# Minibinder variants against a CBS domain-containing protein

Target, a CBS domain-containing protein from the Bacteroidota/Chlorobiota group: MIDLSCATRFALIKIVVAMTQTKTAMTIADIMSRDPECVAPDTSLMEIRQLLHHRGFHHLLVVEDEKLVGVISDRDVLRTISPFLDTRSETPRDVRTLAKQASDLMRDDPVQVTPDMTVQDAASLLLDHSISCLPVVADGAVVGIVTTKDMLEYYRSREM

Starting minibinder, 63 residues: SAEMRKQLVDATREQLGPIVTDPANRAEFERVLEQYRNGEITNRQLFRFLMELPERIHGPDFA

Computed backbone of the complex, before any changes:
């Protein structure tokens, strides 16, 4: 099942970018979340699932030696876990999927941005690559994250 | 310009139309787009309608 909430956000961003004539000086640094949830490449799916469930995060950044190496979405986790997990129909095979690691399910070589990129250029990157989040990297280290939700909130606050 | 309004209406219908499936919501969607095409509402009014549309389709918990 395609995530209609995600598709709705992409469509809205595309239309509002087309509607916007106003230039802005605001940058990714001005809108980003500065405490992205990060995991190591060897972090288990069980721990990843717990982080997404308990914290309400939709994305996790995979970081090795302070460098960004991948991104995991809640959809990546849903695609990987058994629907029978934590049910009476659970098998040992279902439980073994929880031992898969971040490196097994992450999207490697993620599109990333810098804090000084304009919001408009970052929105274009999101749309061009059909991605729902942009890790923010400065001096080789992860400093934040921007999502489609953050983009919509930025555009909602602007004058037309 | 009338041509820019038409292009934006066509794009909006193409991009958002498929997710507006409820008949009442679809009727309102089309009505607002035609008002915009005809110059009866502003860019700001269209923008507000579109930003409220997800809650109309998915409910108040849309994030």
């Amino acid at each position: 099942m395609i995530d209609l909430s995600c598709a709705t956000r992409f469509a809205l961003i595309k239309i509002v970018v087309a509607m916007t004539q106003t230039k802005t000086a605001m940058t990714i640094a001005d809108i980003m979340s500065r405490d992205p949830e990060c995991v190591a490449p060897d972090t288990s799916l069980m721990e990843i699932r717990q982080l997404l469930h308990h914290r309400g995060f939709h994305h996790l950044l995979v970081v090795e030696d302070e460098k960004l190496v991948g991104v995991i979405s809640d959809r990546d986790v849903l695609r990987t876990i058994s629907p029978f997990l934590d049910t009476r129909s659970e098998t040992p095979r279902d439980v073994r999927t929880l031992a898969k690691q971040a490196s097994d399910l992450m999207r490697d070589d993620p599109v990333q941005v810098t804090p000084d990129m304009t919001v408009q250029d970052a929105a274009s990157l999101l749309l061009d690559h059909s991605i729902s989040c942009l890790p923010v990297v400065a001096d080789g280290a992860v400093v934040g994250i921007v999502t489609t939700k953050d983009m919509l909130e930025y555009y909602r606050s602007r004058e037309m | 310009s009338a041509e820019m309004r038409k292009q934006l209406v066509d794009a909006t219908r193409e991009q958002l139309g498929p997710i507006v499936t409820d008949p009442a919501n679809r009727a309102e969607f089309e009505r607002v787009l035609e008002q915009y095409r005809n110059g009866e509402i502003t860019n700001r009014q269209l923008f507000r309608f579109l930003m409220e549309l997800p809650e109309r389709i998915h409910g108040p918990d849309f994030a």

The site spans the target's helical stretch from Leu4 to Met19 and its C-terminal residues through Met160. The binder meets it with helices 1 and 3 and a terminal loop. All structures and binding effects here come from computation, not experiment. Each candidate makes one change to the current lead, initially the starting binder.

## Glutamate in place of Ala63

Ala63, ending the binder's loop, grazes target Ser5 and Arg9. Glutamate is modeled here and appears to leave binding unaffected. It only brushes target Arg9 and Lys149, probably too loosely for the opposite charges to help. Alanine stays.

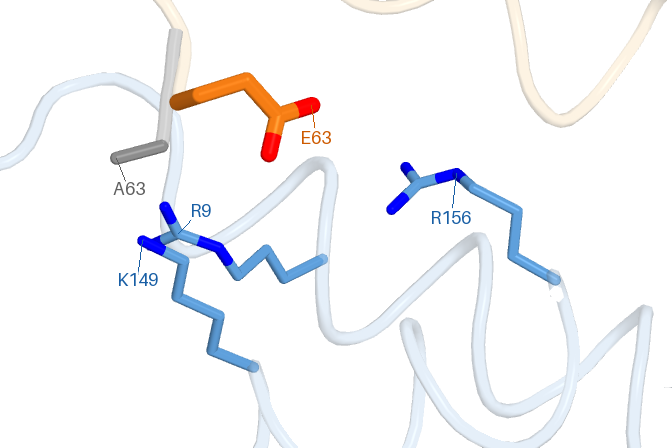
Glutamate in place of Ala63 near target Arg9, Lys149 and Arg156, with the old side chain gray, the new orange and target residues blue. Here and below, any dashes link polar atoms that lie close in one sampled model; the text goes by what most predictions agree on, which may be fewer bonds.

## Phenylalanine in place of Leu50

Binder Leu50, on helix 3, lightly touches target Leu12, Ile15 and Met19. Applied to the current lead, phenylalanine is predicted to disfavor binding. No reliable pose emerges; the rigid ring may not fit this space.

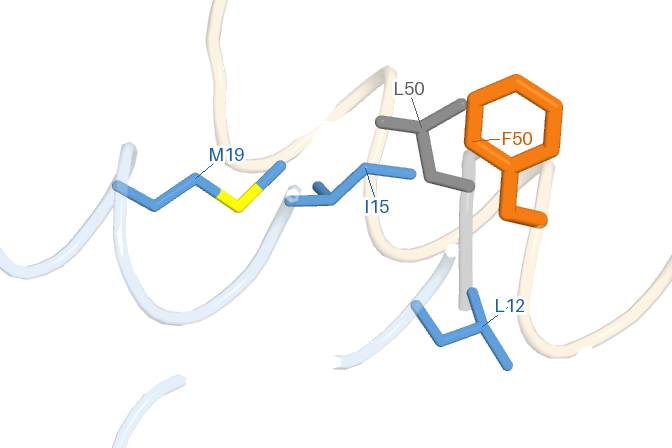
Phenylalanine in place of Leu50, with target Leu12, Ile15 and Met19.

## Isoleucine in place of Asn43

Binder Asn43, on helix 3, just reaches target Met19. With isoleucine, predicted affinity decreases relative to the current lead. The complex is too uncertain for contacts to explain why.

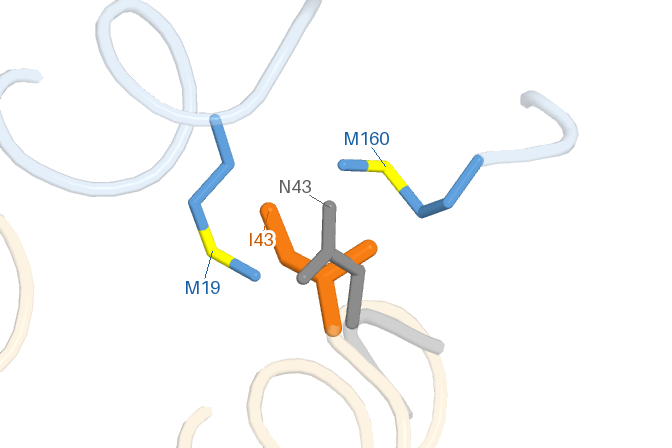
Isoleucine in place of Asn43, overlaid on the earlier pose, with target Met19 and Met160.

## Aspartate in place of Phe47

Binder Phe47, on helix 3, rests against target Val16, Met19, Tyr155 and Arg156. The computation flags aspartate as lowering affinity. No dependable pose results, and a short, charged side chain probably cannot cover the surface the ring did.

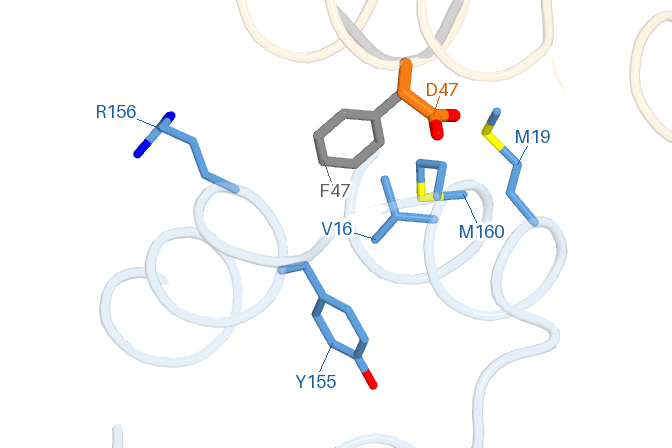
Aspartate in place of Phe47, overlaid on the earlier pose, with target Val16, Met19, Tyr155 and Arg156.

## Valine in place of Ile19

Binder Ile19, on helix 1, leans on target Thr8. The valine candidate is expected to bind on par with the current lead. That contact thins, while binder Arg44 gains a salt bridge to target Glu159 and binder His58 meets target Ser5, perhaps compensating. Isoleucine stays.

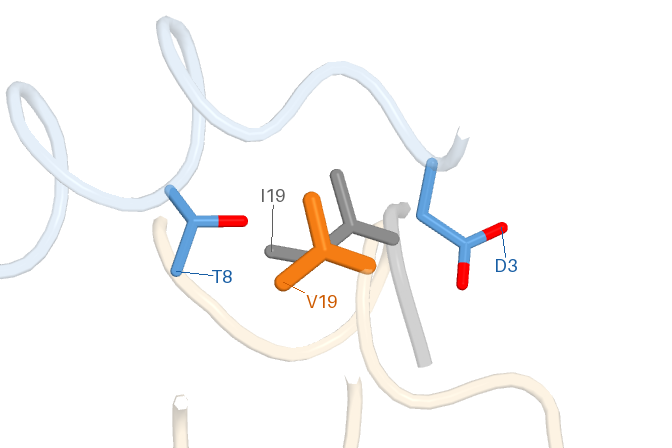
Valine in place of Ile19, with target Asp3 and Thr8.

## Leucine in place of Thr12

Binder Thr12, on helix 1, skims target Ile15. According to the prediction, the leucine candidate binds worse than the current lead. Its placement is uncertain; the larger side chain may crowd the helices.

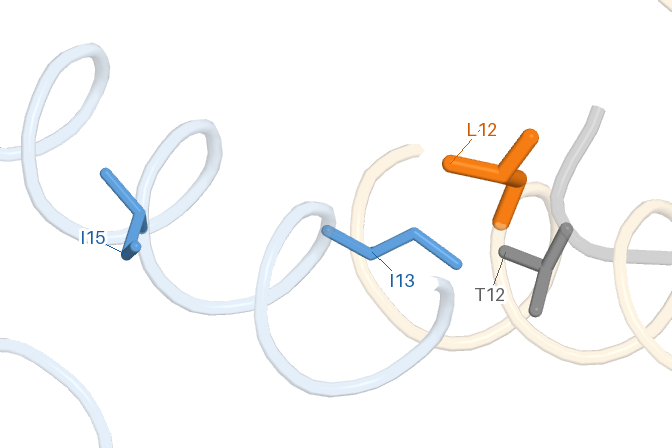
Leucine in place of Thr12, with target Ile13 and Ile15.

## Tyrosine in place of Met51

Binder Met51, on helix 3, lies against target Leu152 and Arg156. Modeling tyrosine here suggests impaired binding. No convincing pose forms, possibly because a stiff ring cannot adapt to the surface as methionine does.

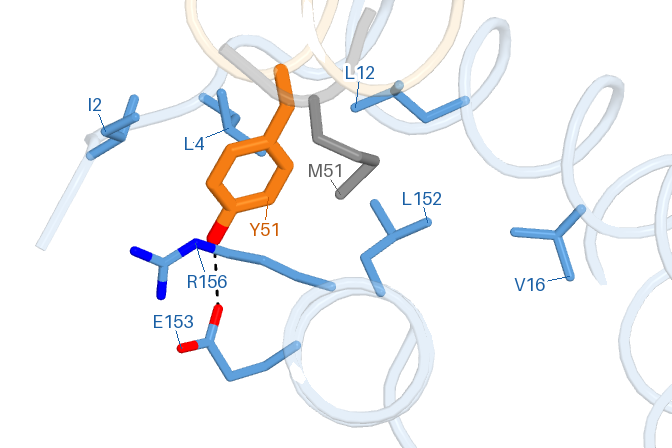
Tyrosine in place of Met51, with target Leu12, Val16, Leu152 and Arg156.

## Lysine in place of Phe47

Binder Phe47 still covers target Val16, Met19, Tyr155 and Arg156. Applied to the current lead, lysine favors binding in the model and is carried forward.

Lysine packs against target Met19 and Met160 and hydrogen-bonds to the backbone of target Tyr155 and Arg158. Binder Met51 also gains target Val16 and Tyr155. Lysine's carbon chain likely preserves some hydrophobic contact while its amine donates to backbone carbonyls, a combination aspartate cannot offer.

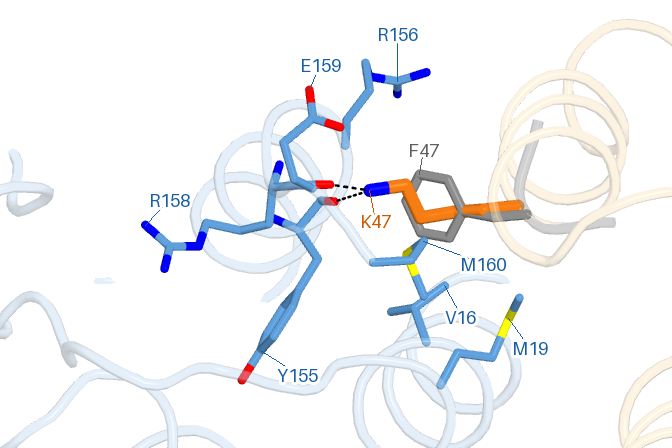
Lysine in place of Phe47, with target Met19, Tyr155, Arg158 and Met160.

## Phenylalanine in place of Ile19

Binder Ile19 sits against target Thr8. With phenylalanine, predicted affinity is maintained. The ring reaches target Leu4, Ala7 and Thr8, but binder Phe62 loses its contact with that threonine, so the effects may cancel. Isoleucine stays.

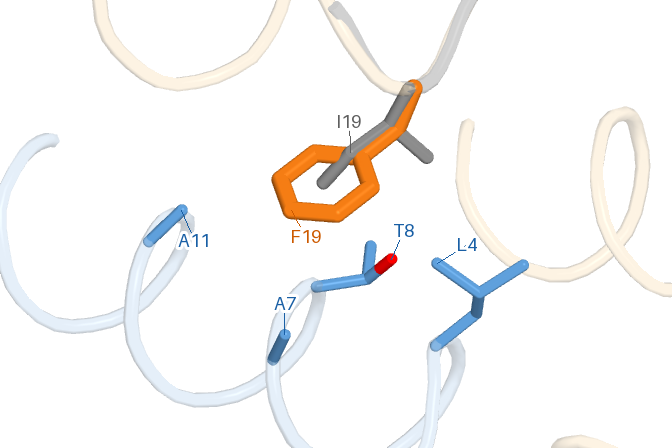
Phenylalanine in place of Ile19, with target Leu4, Ala7 and Thr8.

## Aspartate in place of Met51

Binder Met51 now contacts target Val16, Leu152, Tyr155 and Arg156. Aspartate is flagged for a large drop in predicted affinity. There is no trustworthy pose; burying a carboxylate on this mostly nonpolar patch is probably costly, despite the nearby arginine.

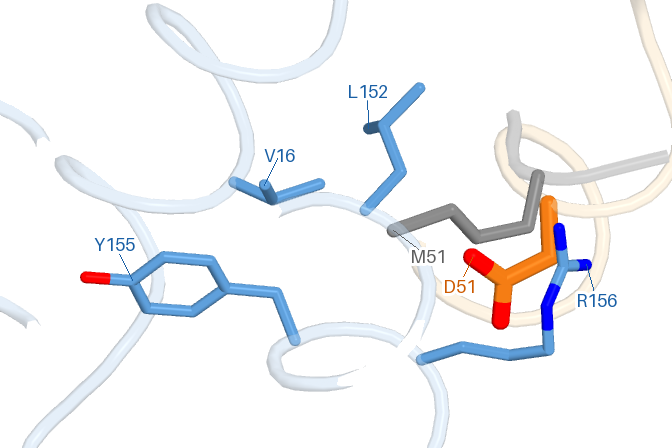
Aspartate in place of Met51, overlaid on the earlier pose, with target Val16, Leu152, Tyr155 and Arg156.

## Glutamine in place of Arg44

Binder Arg44, on helix 3, forms a salt bridge with target Glu159. The glutamine candidate is expected to bind more strongly and becomes the current lead. A hydrogen bond to the backbone of target Met160 replaces the salt bridge. Exposed charge pairs often contribute little, and the shorter amide may suit the target's chain end better.

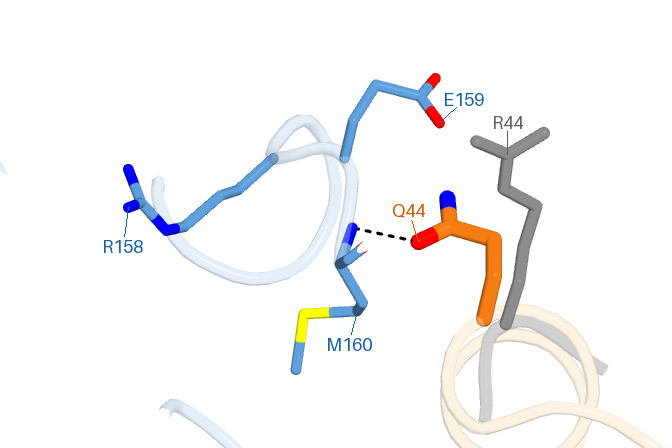
Glutamine in place of Arg44, with target Arg158, Glu159 and Met160.

## Leucine in place of Ala11

Binder Ala11, on helix 1, hardly reaches target Ile15. According to the prediction, the leucine candidate binds better, and the change is kept.

Leucine lies across target Lys14 and Ile15, and binder Thr12 and Leu16 also settle against that isoleucine. Fuller hydrophobic coverage seems to outweigh two lost contacts: binder Met51 with target Val16, and binder Phe62 with target Ser5.

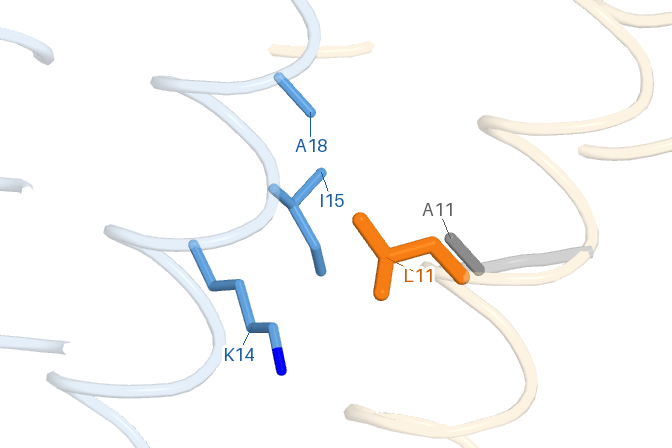
Leucine in place of binder Ala11, with target Lys14, Ile15 and Ala18.

## Valine in place of Lys47

Binder Lys47 touches target Val16, Met19, Arg156 and Met160 and hydrogen-bonds to the target backbone at Tyr155, Arg156 and Arg158. Valine, as modeled, appears to impair binding.

It retains packing with target Val16, Met19 and Met160 but loses the hydrogen bonds, suggesting that nonpolar contact alone does not match lysine. Binder Gln44 also loses its hydrogen bond, and binder Leu11 and Gln15 part from target Lys14 and Ala11, respectively.

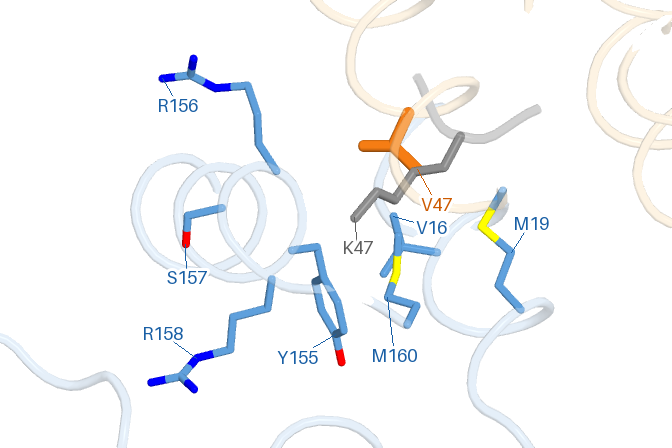
Valine in place of Lys47, with target Val16, Met19, Tyr155, Arg156, Arg158 and Met160.

## Leucine in place of Ala63

Binder Ala63 now makes only glancing contact with target Ile2. Applied to the current lead, leucine is predicted to favor binding and is carried forward.

It nestles against target Thr8, Leu12 and Leu152, likely anchoring the loop on a hydrophobic patch for which alanine is too small and glutamate too polar. Binder Phe62 regains target Ser5, and binder Met4 meets target Gln21.

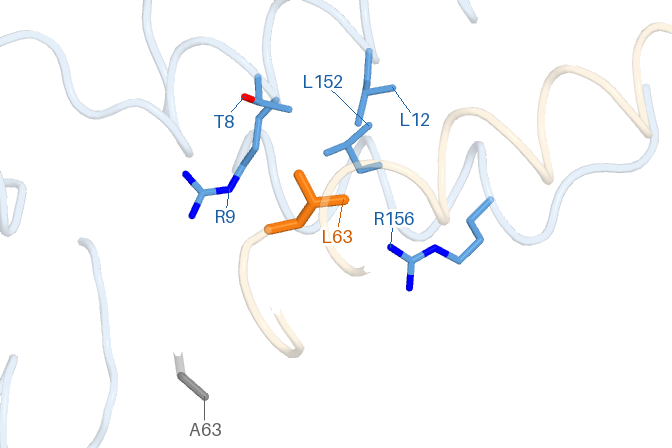
Leucine in place of Ala63, the old binder overlaid on the new pose, with target Thr8, Leu12 and Leu152.

## Isoleucine in place of Gln44

Binder Gln44 rests on target Met160 and hydrogen-bonds to its backbone. With isoleucine, computed affinity decreases. The new side chain cannot hydrogen-bond and finds no lasting contact. Gains by binder Met51 at target Val16 and binder His58 at target Thr8 apparently do not compensate.

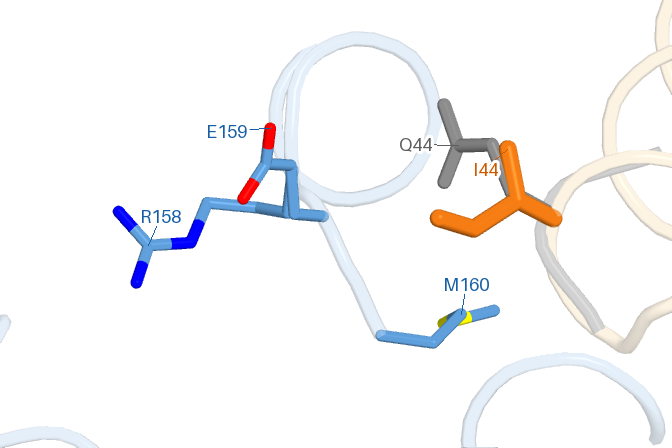
Isoleucine in place of Gln44, with target Arg158, Glu159 and Met160.

## Tryptophan in place of Phe62

Phe62, in the binder's loop, covers target Leu4, Ser5 and Thr8. For tryptophan, predicted affinity reads flat, so phenylalanine stays.

The residue now meets target Thr8, Arg9, Leu12 and Leu152, with a backbone hydrogen bond to that arginine. Binder His58 and Leu63 gain contacts too, while binder Lys47 loses target Val16. The loop may simply trade one adequate arrangement for another.

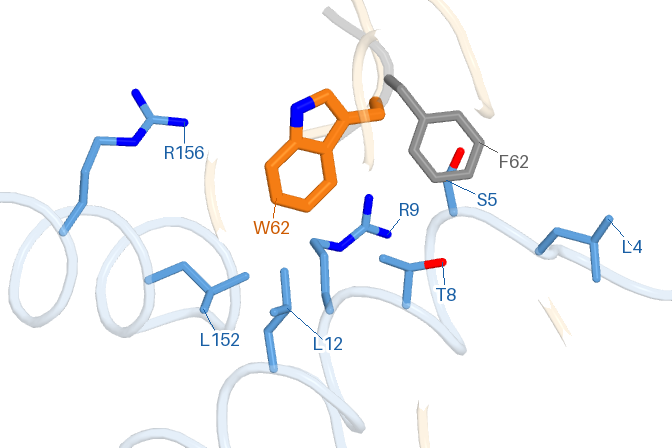
Tryptophan in place of Phe62, with target Leu4, Ser5, Thr8, Arg9, Leu12 and Leu152.

## Histidine in place of Gln44

Binder Gln44 still holds target Met160 through packing and a hydrogen bond. The histidine candidate is expected to bind more weakly than the current lead.

Histidine only grazes target Glu159; though polar, it probably lacks glutamine's reach and geometry. Binder His58 and Phe62 gain hydrogen bonds, but binder Met4, Leu8 and Phe62 lose target Gln21, Ala18 and Leu4, respectively.

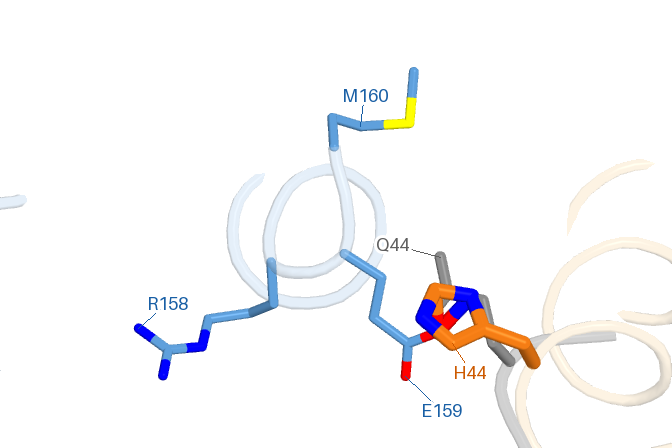
Histidine in place of Gln44, with target Arg158, Glu159 and Met160.

## The final design

The best binder carries Leu11, Gln44, Lys47 and Leu63. It is predicted to bind far better than the start, with a confidently modeled interface.

Final sequence: SAEMRKQLVDLTREQLGPIVTDPANRAEFERVLEQYRNGEITNQQLKRFLMELPERIHGPDFL

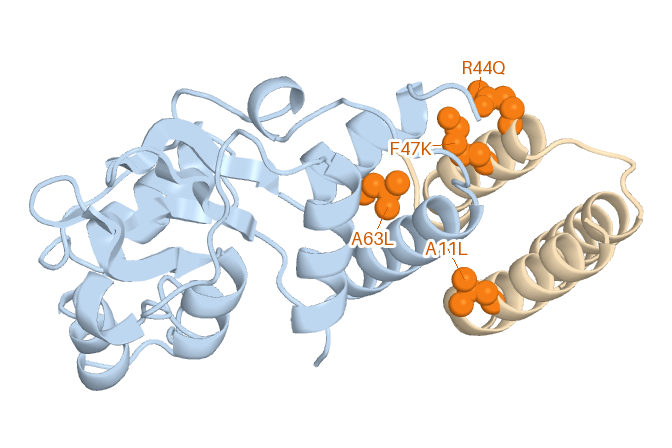
The final complex, target pale blue and binder pale orange, with side chains that differ from the start as orange spheres.

## What this target wants

The predictions favor hydrophobic coverage of the target's helices and hydrogen bonds to its C-terminal backbone. Leucine at binder position 11 covers target Lys14 and Ile15, and leucine at 63 covers target Thr8, Leu12 and Leu152. Flexible, nonpolar methionine suits binder position 51. Flexible donors, lysine at 47 and glutamine at 44, engage the target backbone between Tyr155 and Met160.

On the binder, the predictions disfavor aspartate at 47 and especially 51, valine at 47, isoleucine at 43, and isoleucine or histidine at 44. The bulkier residues tried at 12, 50 and 51 also fare worse. Positions 19 and 62 tolerate larger aromatic side chains without predicted gain, so extra contacts alone need not improve a design.